A nanobody against a BrnT family toxin

The surface this nanobody covers on its target, a BrnT family toxin from Aphanothecaceae, takes in a short helical stretch, parts of several strands, neighbouring loops and the start of the chain. It mixes aliphatic and aromatic side chains with acidic ones.

The target sequence: MQIGYDPQKNQKNIVERGLPFDNVIFLNWEQALIRIDDRKDYGEVRYNAFAIGEDGKAYSVTFTIRGDVVWIISFRRARDKERRLYEQRS

The starting nanobody: QVQLVESGGGLVQAGGSLRLSCAASGSTSGIEIMGWYRQAPGKQRELVAVISTDGATKYADSVEGRSTISSDNAKNTVYLQLSSLKPEDTAVYYCNARSALTALFGRGANYWGQGTQVTVSS

In silico complex, binder last:
């Protein structure tokens, strides 16, 4: 699998959040909570992932899949609400 | 499956350098990340440095600026160059090779080497 993204969105995320989109590879995808984002018709299937990083912090990733490419739409720290939903899963 | 063999550890004086190597053999399909973690006596295993197949890297703060991770995909080998070594770097260094995004398709894998001792004398 490869990572793809809009370079301008990636640069903005680096400047504003310190989170290069390439760094999503280092999240714990094996234990991630992933859901389909069906709030709108985006013209493609979008996913929301909640995952823990190497630093023990929780992150939220919105992405779509285009062939062998995981296309990153957003990458940020998870909100407290999202963390609580992850902790309730079993 | 996959076997990981570390080499390059040993005894070195403070201020010195070491180059660790980790060679992967076996079926490496689905491996997206390789690198090193370390564990000192009485402490938990911690990140040192990792590299993805696309060349993205992540370093622990404690080694950033004095370490470089690189890969030779033709040999399925990753290298960690450590410099300006300190007694605090004394630990067993474990190679790790794992899936990341491939786990989205149910093909996750996670392999560990046996470890190589690095001892830094003052």
């Amino acid at each position: 699998m490869q990572i793809g993204y809009d370079p301008q969105k990636n640069q903005k995320n680096i400047v504003e959040r310190g989170l290069p989109f390439d760094n999503v590879i280092f999240l714990n995808w094996e234990q991630a909570l992933i859901r389909i984002d069906d709030r709108k018709d985006y013209g493609e299937v979008r996913y929301n992932a909640f995952a823990i990083g190497e630093d023990g912090k929780a992150y939220s990733v919105t992405f779509t899949i285009r062939g062998d490419v995981v296309w990153i739409i957003s990458f940020r720290r998870a909100r407290d609400k999202e963390r609580r939903l992850y902790e309730q899963r079993s | 499956q996959v076997q990981l063999v570390e080499s390059g550890g040993g005894l070195v004086q403070a201020g010195g350098s070491l180059r660790l190597s980790c060679a992967a053999s076996g079926s490496t399909s689905g491996i997206e990340i390789m690198g090193w973690y370390r564990q000192a006596p009485g402490k938990q295993r911690e990140l040192v440095a990792v590299i993805s197949t696309d060349g993205a890297t992540k370093y622990a703060d404690s080694v950033e600026g004095r370490s470089t991770i690189s890969s030779d995909n033709a040999k399925n080998t990753v290298y960690l160059q450590l410099s300006s070594l300190k007694p605090e770097d004394t630990a067993v260094y474990y190679c790790n090779a794992r899936s990341a995004l491939t786990a989205l398709f149910g093909r996750g894998a996670n392999y560990w080497g046996q470890g190589t001792q690095v001892t830094v004398s003052s």

Residues are numbered sequentially along each chain, not by an antibody scheme. Every structure and outcome here is a computed prediction, and no affinity has been measured. Each trial makes its swaps in the parent sequence, the best design up to that point, and is compared with it.

1. Is T102P/L104T likely to hurt the interaction with the target? Yes, it is predicted to hurt badly. In the parent's CDR3 loop, Thr102 only grazes the target's Met1, while Leu104 rests on the target's Trp29 and Phe63. The variant has no reliable bound structure. Threonine may be too small and polar for that aromatic pair, or proline may distort the loop; the two effects cannot be separated.

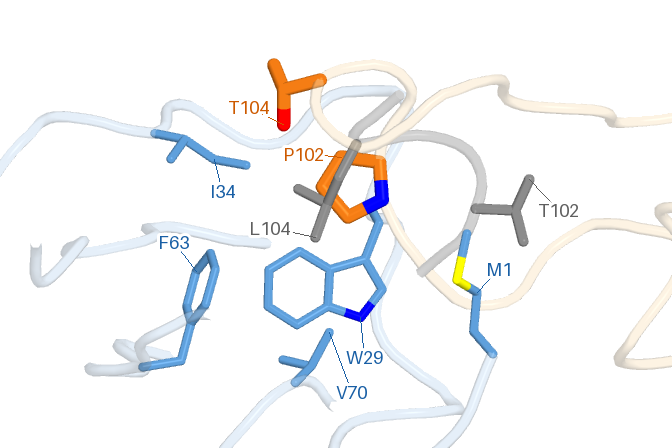
T102P/L104T near the target's Met1, Trp29 and Phe63, with old side chains gray, new ones orange and target residues blue. Dashes in these pictures mark polar contacts in a single prediction; the discussion ignores those that don't recur across predictions.

2. Does T57S/L104I help or hurt? Neither, by the prediction, so the parent sequence stays. Isoleucine at 104 keeps the target's Trp29 and Phe63 and also reaches Ile34, which suggests that this patch accepts a greasy side chain of another shape. In CDR2, Thr57 brushes the target's Asn23 and Phe26, and serine brushes only Phe26, so there is little to lose.

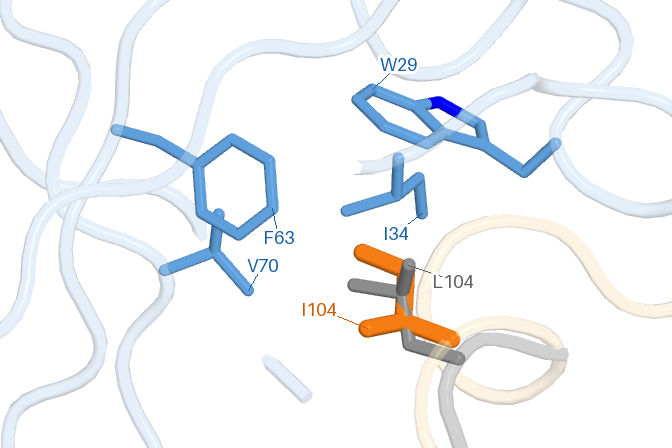
L104I among the target's Trp29, Ile34, Phe63 and Val70.

3. Does L101F/F105R strengthen the binder's hold on the target? Yes, predicted binding strengthens, and this becomes the parent sequence. Phenylalanine at 101 meets the same hydrophobic cluster as leucine: the target's Met1, Ile3, Ile25, Trp29 and Val70. Arginine at 105 keeps the contact with Met1 but gives up the one with Ile65. Elsewhere, the binder's Glu32 gains a hydrogen bond to the backbone of Met1. A positive charge may suit this rather acidic surface, but neither swap can take the credit alone.

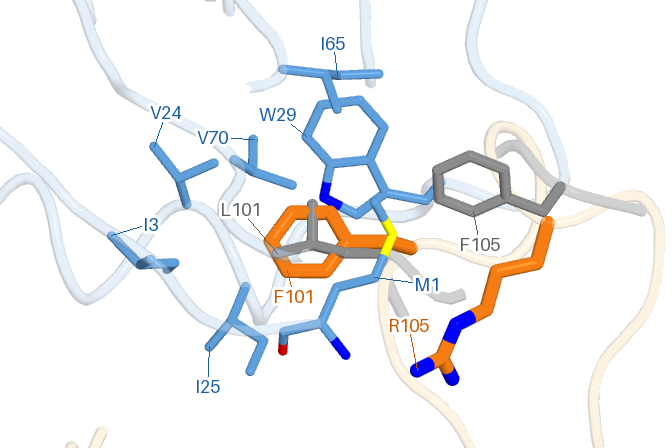
L101F/F105R with the target's Met1, Ile3, Ile25, Trp29, Ile65 and Val70.

4. Can you tell me whether S52D/A100T improves affinity? No, predicted affinity drops steeply. Ser52 in CDR2 lies against the target's Ile25 and Phe26, and Ala100 in CDR3 against Ile25; after the swaps, the binder cannot be placed with any certainty. Aspartate would bring a negative charge to a greasy surface near the target's Asp22, and threonine may crowd a spot that fits alanine.

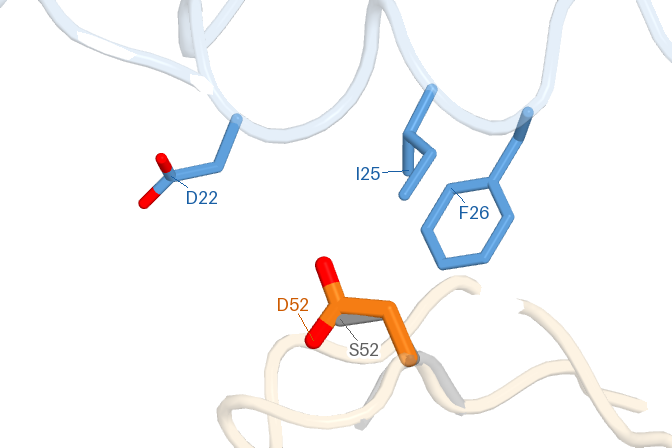
S52D laid onto the earlier design's pose, beside the target's Asp22, Ile25 and Phe26.

5. Does R98L/L104I strengthen or weaken the complex? It weakens the modelled complex greatly, leaving no dependable binding arrangement. In the parent, Arg98 of CDR3 forms a salt bridge with the target's Glu54, and Leu104 touches Trp29, Ile34 and Phe63. Because L104I was tolerated in trial 2, suspicion falls on R98L, as leucine has no charge to offer the glutamate.

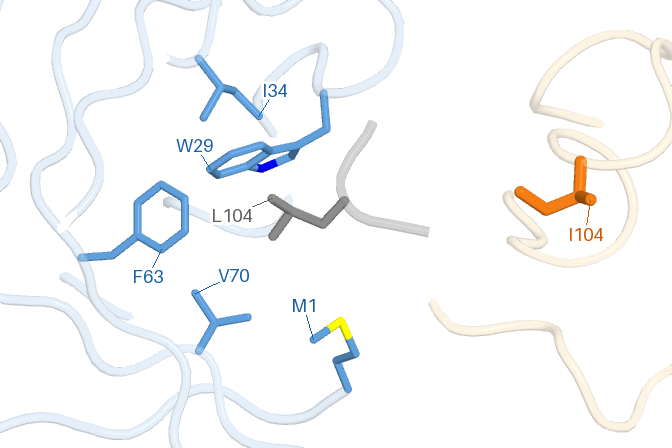
L104I laid onto the earlier design's pose, with the target's Trp29, Ile34 and Phe63.

6. Is F101L/T102Y a good idea or a bad one for binding? A good one: predicted affinity rises, and both swaps are carried forward. The restored Leu101 keeps all five target partners. Position 102 trades threonine's hydrogen bond to the backbone of the target's Glu30 for a tyrosine lying against Met1, plausibly a good match of ring and flexible nonpolar chain.

The binder's Glu32 loses its bond to Met1, but its Arg105 gains one to the backbone of the target's Gly67. Its Lys58 and Ala103 also pick up the target's Glu54 and Trp29, respectively, so the benefit may be spread across the interface.

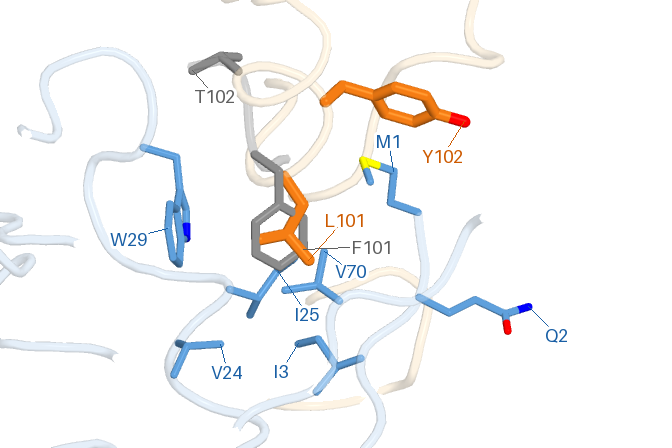
F101L/T102Y with the target's Met1, Gln2, Ile3, Ile25 and Trp29.

7. Is A103K likely to hurt the interaction? Yes, the predicted damage is large. The binder's Ala103 sits against the target's Trp29, and with lysine there no trustworthy complex emerges. The target's Glu30 is close enough to make a positive charge look attractive, but the site probably lacks room for so long a side chain.

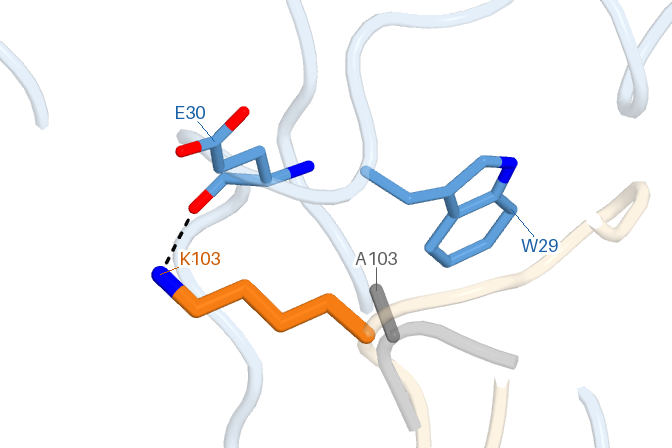
A103K beside the target's Trp29 and Glu30.

8. Does E32M/A100Y help or hurt? It hurts predicted binding severely. Glu32 in CDR1 and Ala100 in CDR3 both lean on the target's Ile25, and the variant finds no convincing position on the target. A tyrosine ring in place of a methyl group could easily force the surfaces apart, though losing the glutamate may matter too.

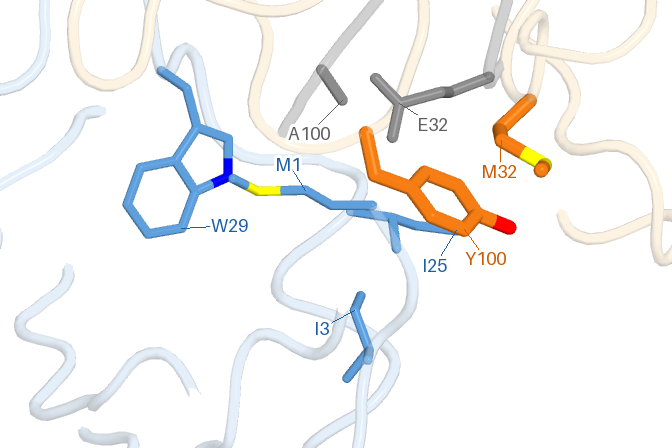
E32M/A100Y near the target's Met1, Ile3, Ile25 and Trp29.

9. Does L101F/Y102I strengthen the binder's hold? No, predicted binding gets much weaker. Phe101 keeps leucine's five partners, but Ile102 loses tyrosine's contact with the target's Met1 and merely skims Trp29. Although the binder's Glu32 regains its hydrogen bond to Met1, its Lys58 lets go of the target's Glu54 and its Ala103 of Trp29. Phenylalanine at 101 was part of an improvement in trial 3, which makes Ile102 the likelier cause.

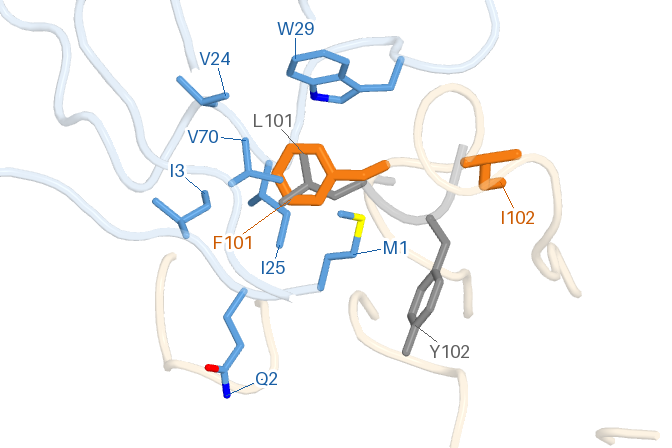
L101F/Y102I with the target's Met1, Ile3, Ile25, Trp29 and Val70.

10. Can you tell me whether G108A improves affinity? Yes, predicted affinity improves, and the swap joins the parent sequence. Gly108, late in CDR3, hardly reaches the target's Glu30, whereas alanine sits against it. The added methyl group probably fills a small gap, and replacing a flexible glycine may also steady the loop. With only one swap, the gain belongs to this position.

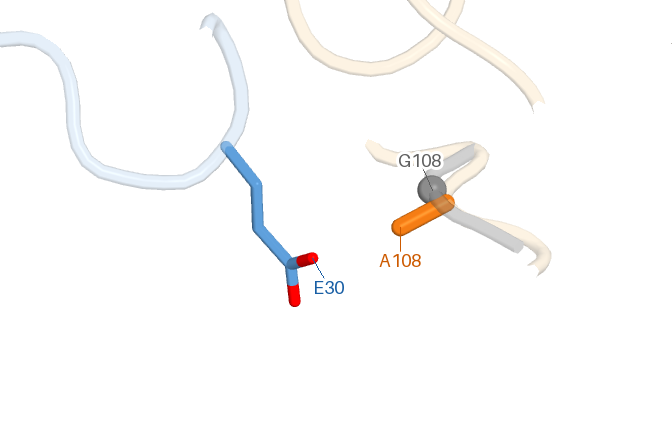
G108A next to the target's Glu30.

11. Does I33V/L101F strengthen or weaken the complex? It does neither in the model, and the parent stays. Valine at 33 in CDR1 covers the target's Ile25 and Phe26 as isoleucine does, and Phe101 adds Val24 to the usual cluster. The binder's Leu104 gains the target's Ile34, while its Ala103 loses Glu30. Both swaps preserve hydrophobic character, which may be why so little changes.

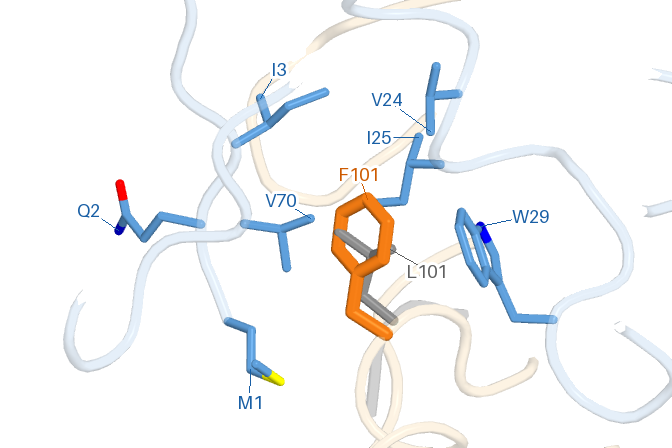
L101F among the target's Met1, Ile3, Val24, Ile25, Trp29 and Val70.

12. Is L101P a good idea or a bad one? A bad one: predicted binding falls sharply. The binder's Leu101 reaches the target's Met1, Ile3, Ile25, Trp29 and Val70, while the proline variant yields no credible complex. Proline presumably cannot extend into that cluster as leucine and phenylalanine do, and it also constrains the CDR3 backbone.

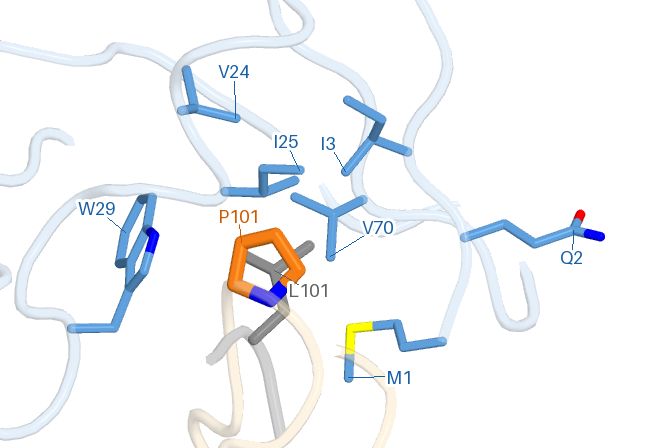
L101P facing the target's Met1, Ile3, Ile25, Trp29 and Val70.

13. Is E32L/I51F likely to hurt the interaction? Yes, it is expected to hurt a great deal, and the binder's placement becomes uncertain. In this parent, Glu32 only brushes the target's Met1 and Ile25, and Ile51 only brushes Phe26, so the contacts do not explain the loss. Position 51 usually points into a nanobody's core, where a bulkier ring might disturb CDR2.

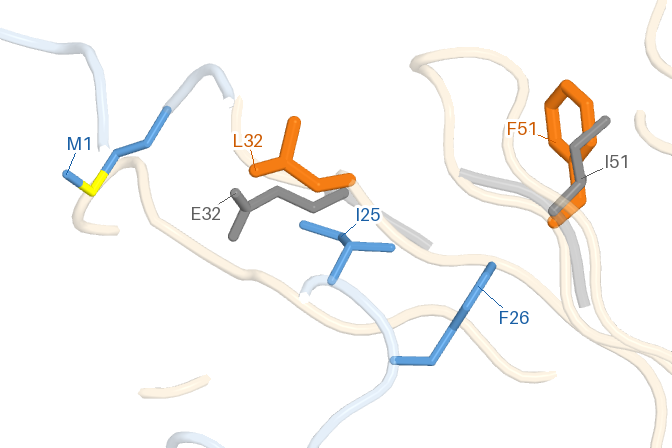
E32L/I51F laid onto the earlier design's pose, near the target's Met1, Ile25 and Phe26.

14. Does D54G/L101F help or hurt? Neither, as predicted binding holds level, and the parent is kept. The binder's position 54, in CDR2, has no lasting contact with the target as either aspartate or glycine. Phe101 again adds the target's Val24, and the binder's Ala56 now meets the target's Asp22. More contacts evidently need not make a better design.

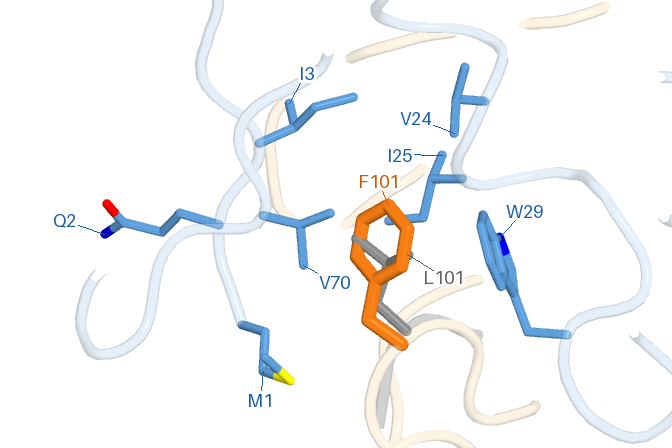
L101F with the target's Ile3, Val24, Ile25, Trp29 and Val70.

15. Does V50D/A103V strengthen the binder's hold? No, predicted binding is far weaker. Val50 in CDR2 rests on the target's Phe26, and Ala103 on Trp29 and Glu30; the variant has no well-defined place on the target. Aspartate would bury a charge against an aromatic ring, and valine may overfill the spot where lysine also fared poorly. Either could be enough.

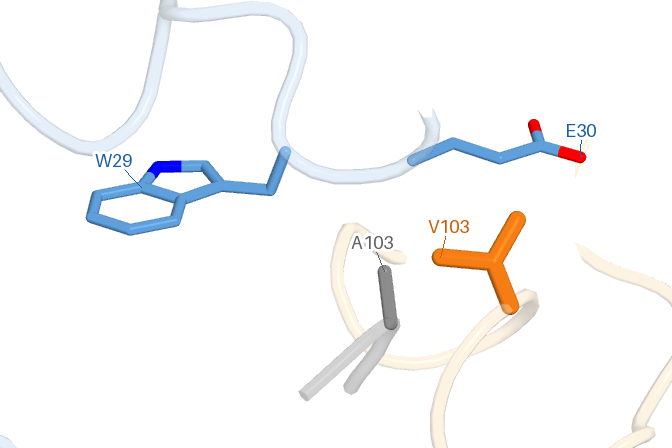
A103V laid onto the earlier design's pose, beside the target's Trp29 and Glu30.

16. Can you tell me whether V50I/I51P improves affinity? No, predicted affinity drops a long way, and no reliable complex remains. The binder's Val50 presses on the target's Phe26, which Ile51 only grazes. Isoleucine at 50 is a mild change, so proline is the stronger suspect: it removes a backbone hydrogen-bond donor from the strand leading into CDR2.

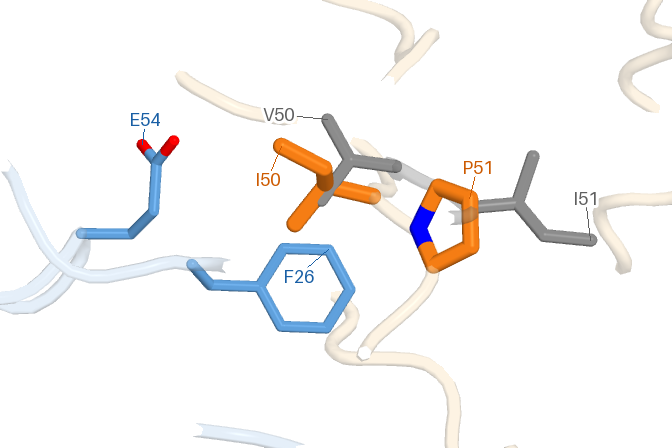
V50I/I51P laid onto the earlier design's pose, with the target's Phe26 and Glu54.

17. Does E32L/L101K strengthen or weaken the complex? It weakens the predicted complex drastically, and the binding arrangement is left unresolved. The binder's Glu32 has only glancing contact with the target's Met1 and Ile25, but Leu101 occupies the hydrophobic cluster, where lysine's charge would probably be costly to bury. E32L also featured in the loss in trial 13, so it may share the blame.

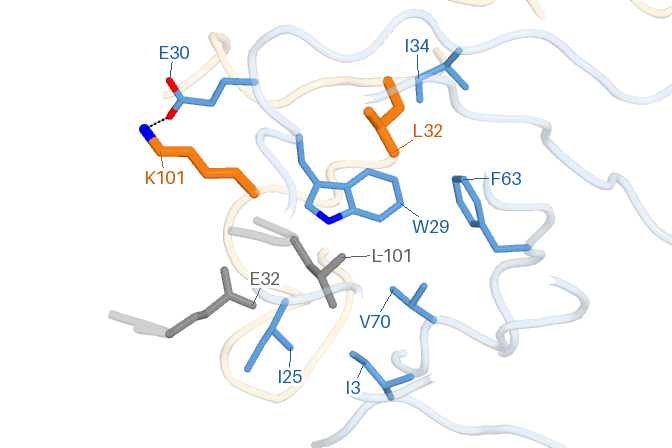
E32L/L101K with the target's Ile3, Ile25, Trp29 and Val70.

18. Is R98T a good idea or a bad one? A bad one: predicted binding drops heavily. The salt bridge from the binder's Arg98 to the target's Glu54 disappears, and the nanobody adopts a different pose, with Thr98 against the target's Ile65. Together with trial 5, this suggests that the charge pair helps fix the binder's orientation.

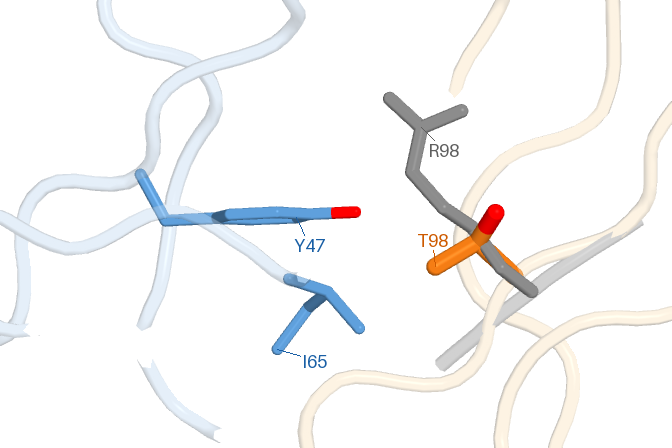
R98T with the old binder laid onto the new pose, near the target's Tyr47 and Ile65.

The best design overall is the one from trial 10, which differs from the start by T102Y/F105R/G108A. It is predicted to bind far better than the starting nanobody, and its interface is modelled with confidence.

Its sequence: QVQLVESGGGLVQAGGSLRLSCAASGSTSGIEIMGWYRQAPGKQRELVAVISTDGATKYADSVEGRSTISSDNAKNTVYLQLSSLKPEDTAVYYCNARSALYALRGRAANYWGQGTQVTVSS

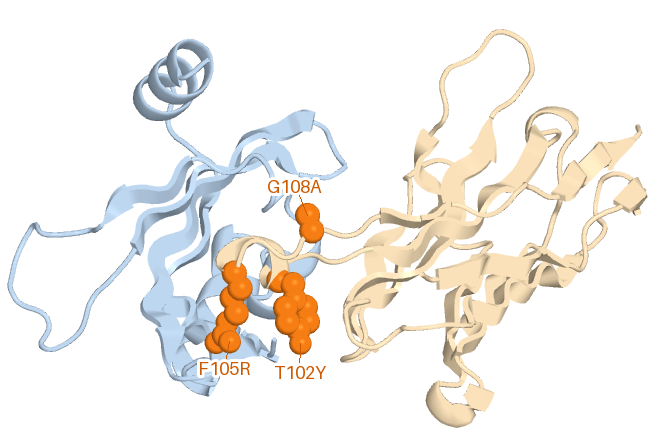
The whole final complex, with the target pale blue, the binder pale orange and the side chains that differ from the start as orange spheres.

So what does this target want from a binder? The predictions favor hydrophobic coverage anchored by a charge pair. Binder position 101 needs a large nonpolar side chain, leucine or phenylalanine, for the target's Met1, Ile3, Ile25, Trp29 and Val70, and position 104 suits leucine or isoleucine against Trp29 and Phe63. The binder's Ile33, Val50, Ser52 and Ala56 cover the target's Ile25 and Phe26 with compact, uncharged side chains. The target's Glu54 calls for arginine at binder position 98, supported by a hydrogen bond from the framework's Tyr37 and contacts from Leu47 and Lys58.

Around that core, the predictions favor alanine at 108 against the target's Glu30, along with tyrosine at 102 against Met1 and arginine at 105 reaching the Gly67 backbone, though those two each arrived with another swap. They argue against removing Arg98, putting proline at 101 or putting lysine at 103. Less certainly, because the evidence comes from paired swaps, they discourage charges at 50, 52 and 101, anything larger than alanine at 100 or 103, proline or isoleucine at 102, threonine at 104, and replacing Glu32 or Ile51.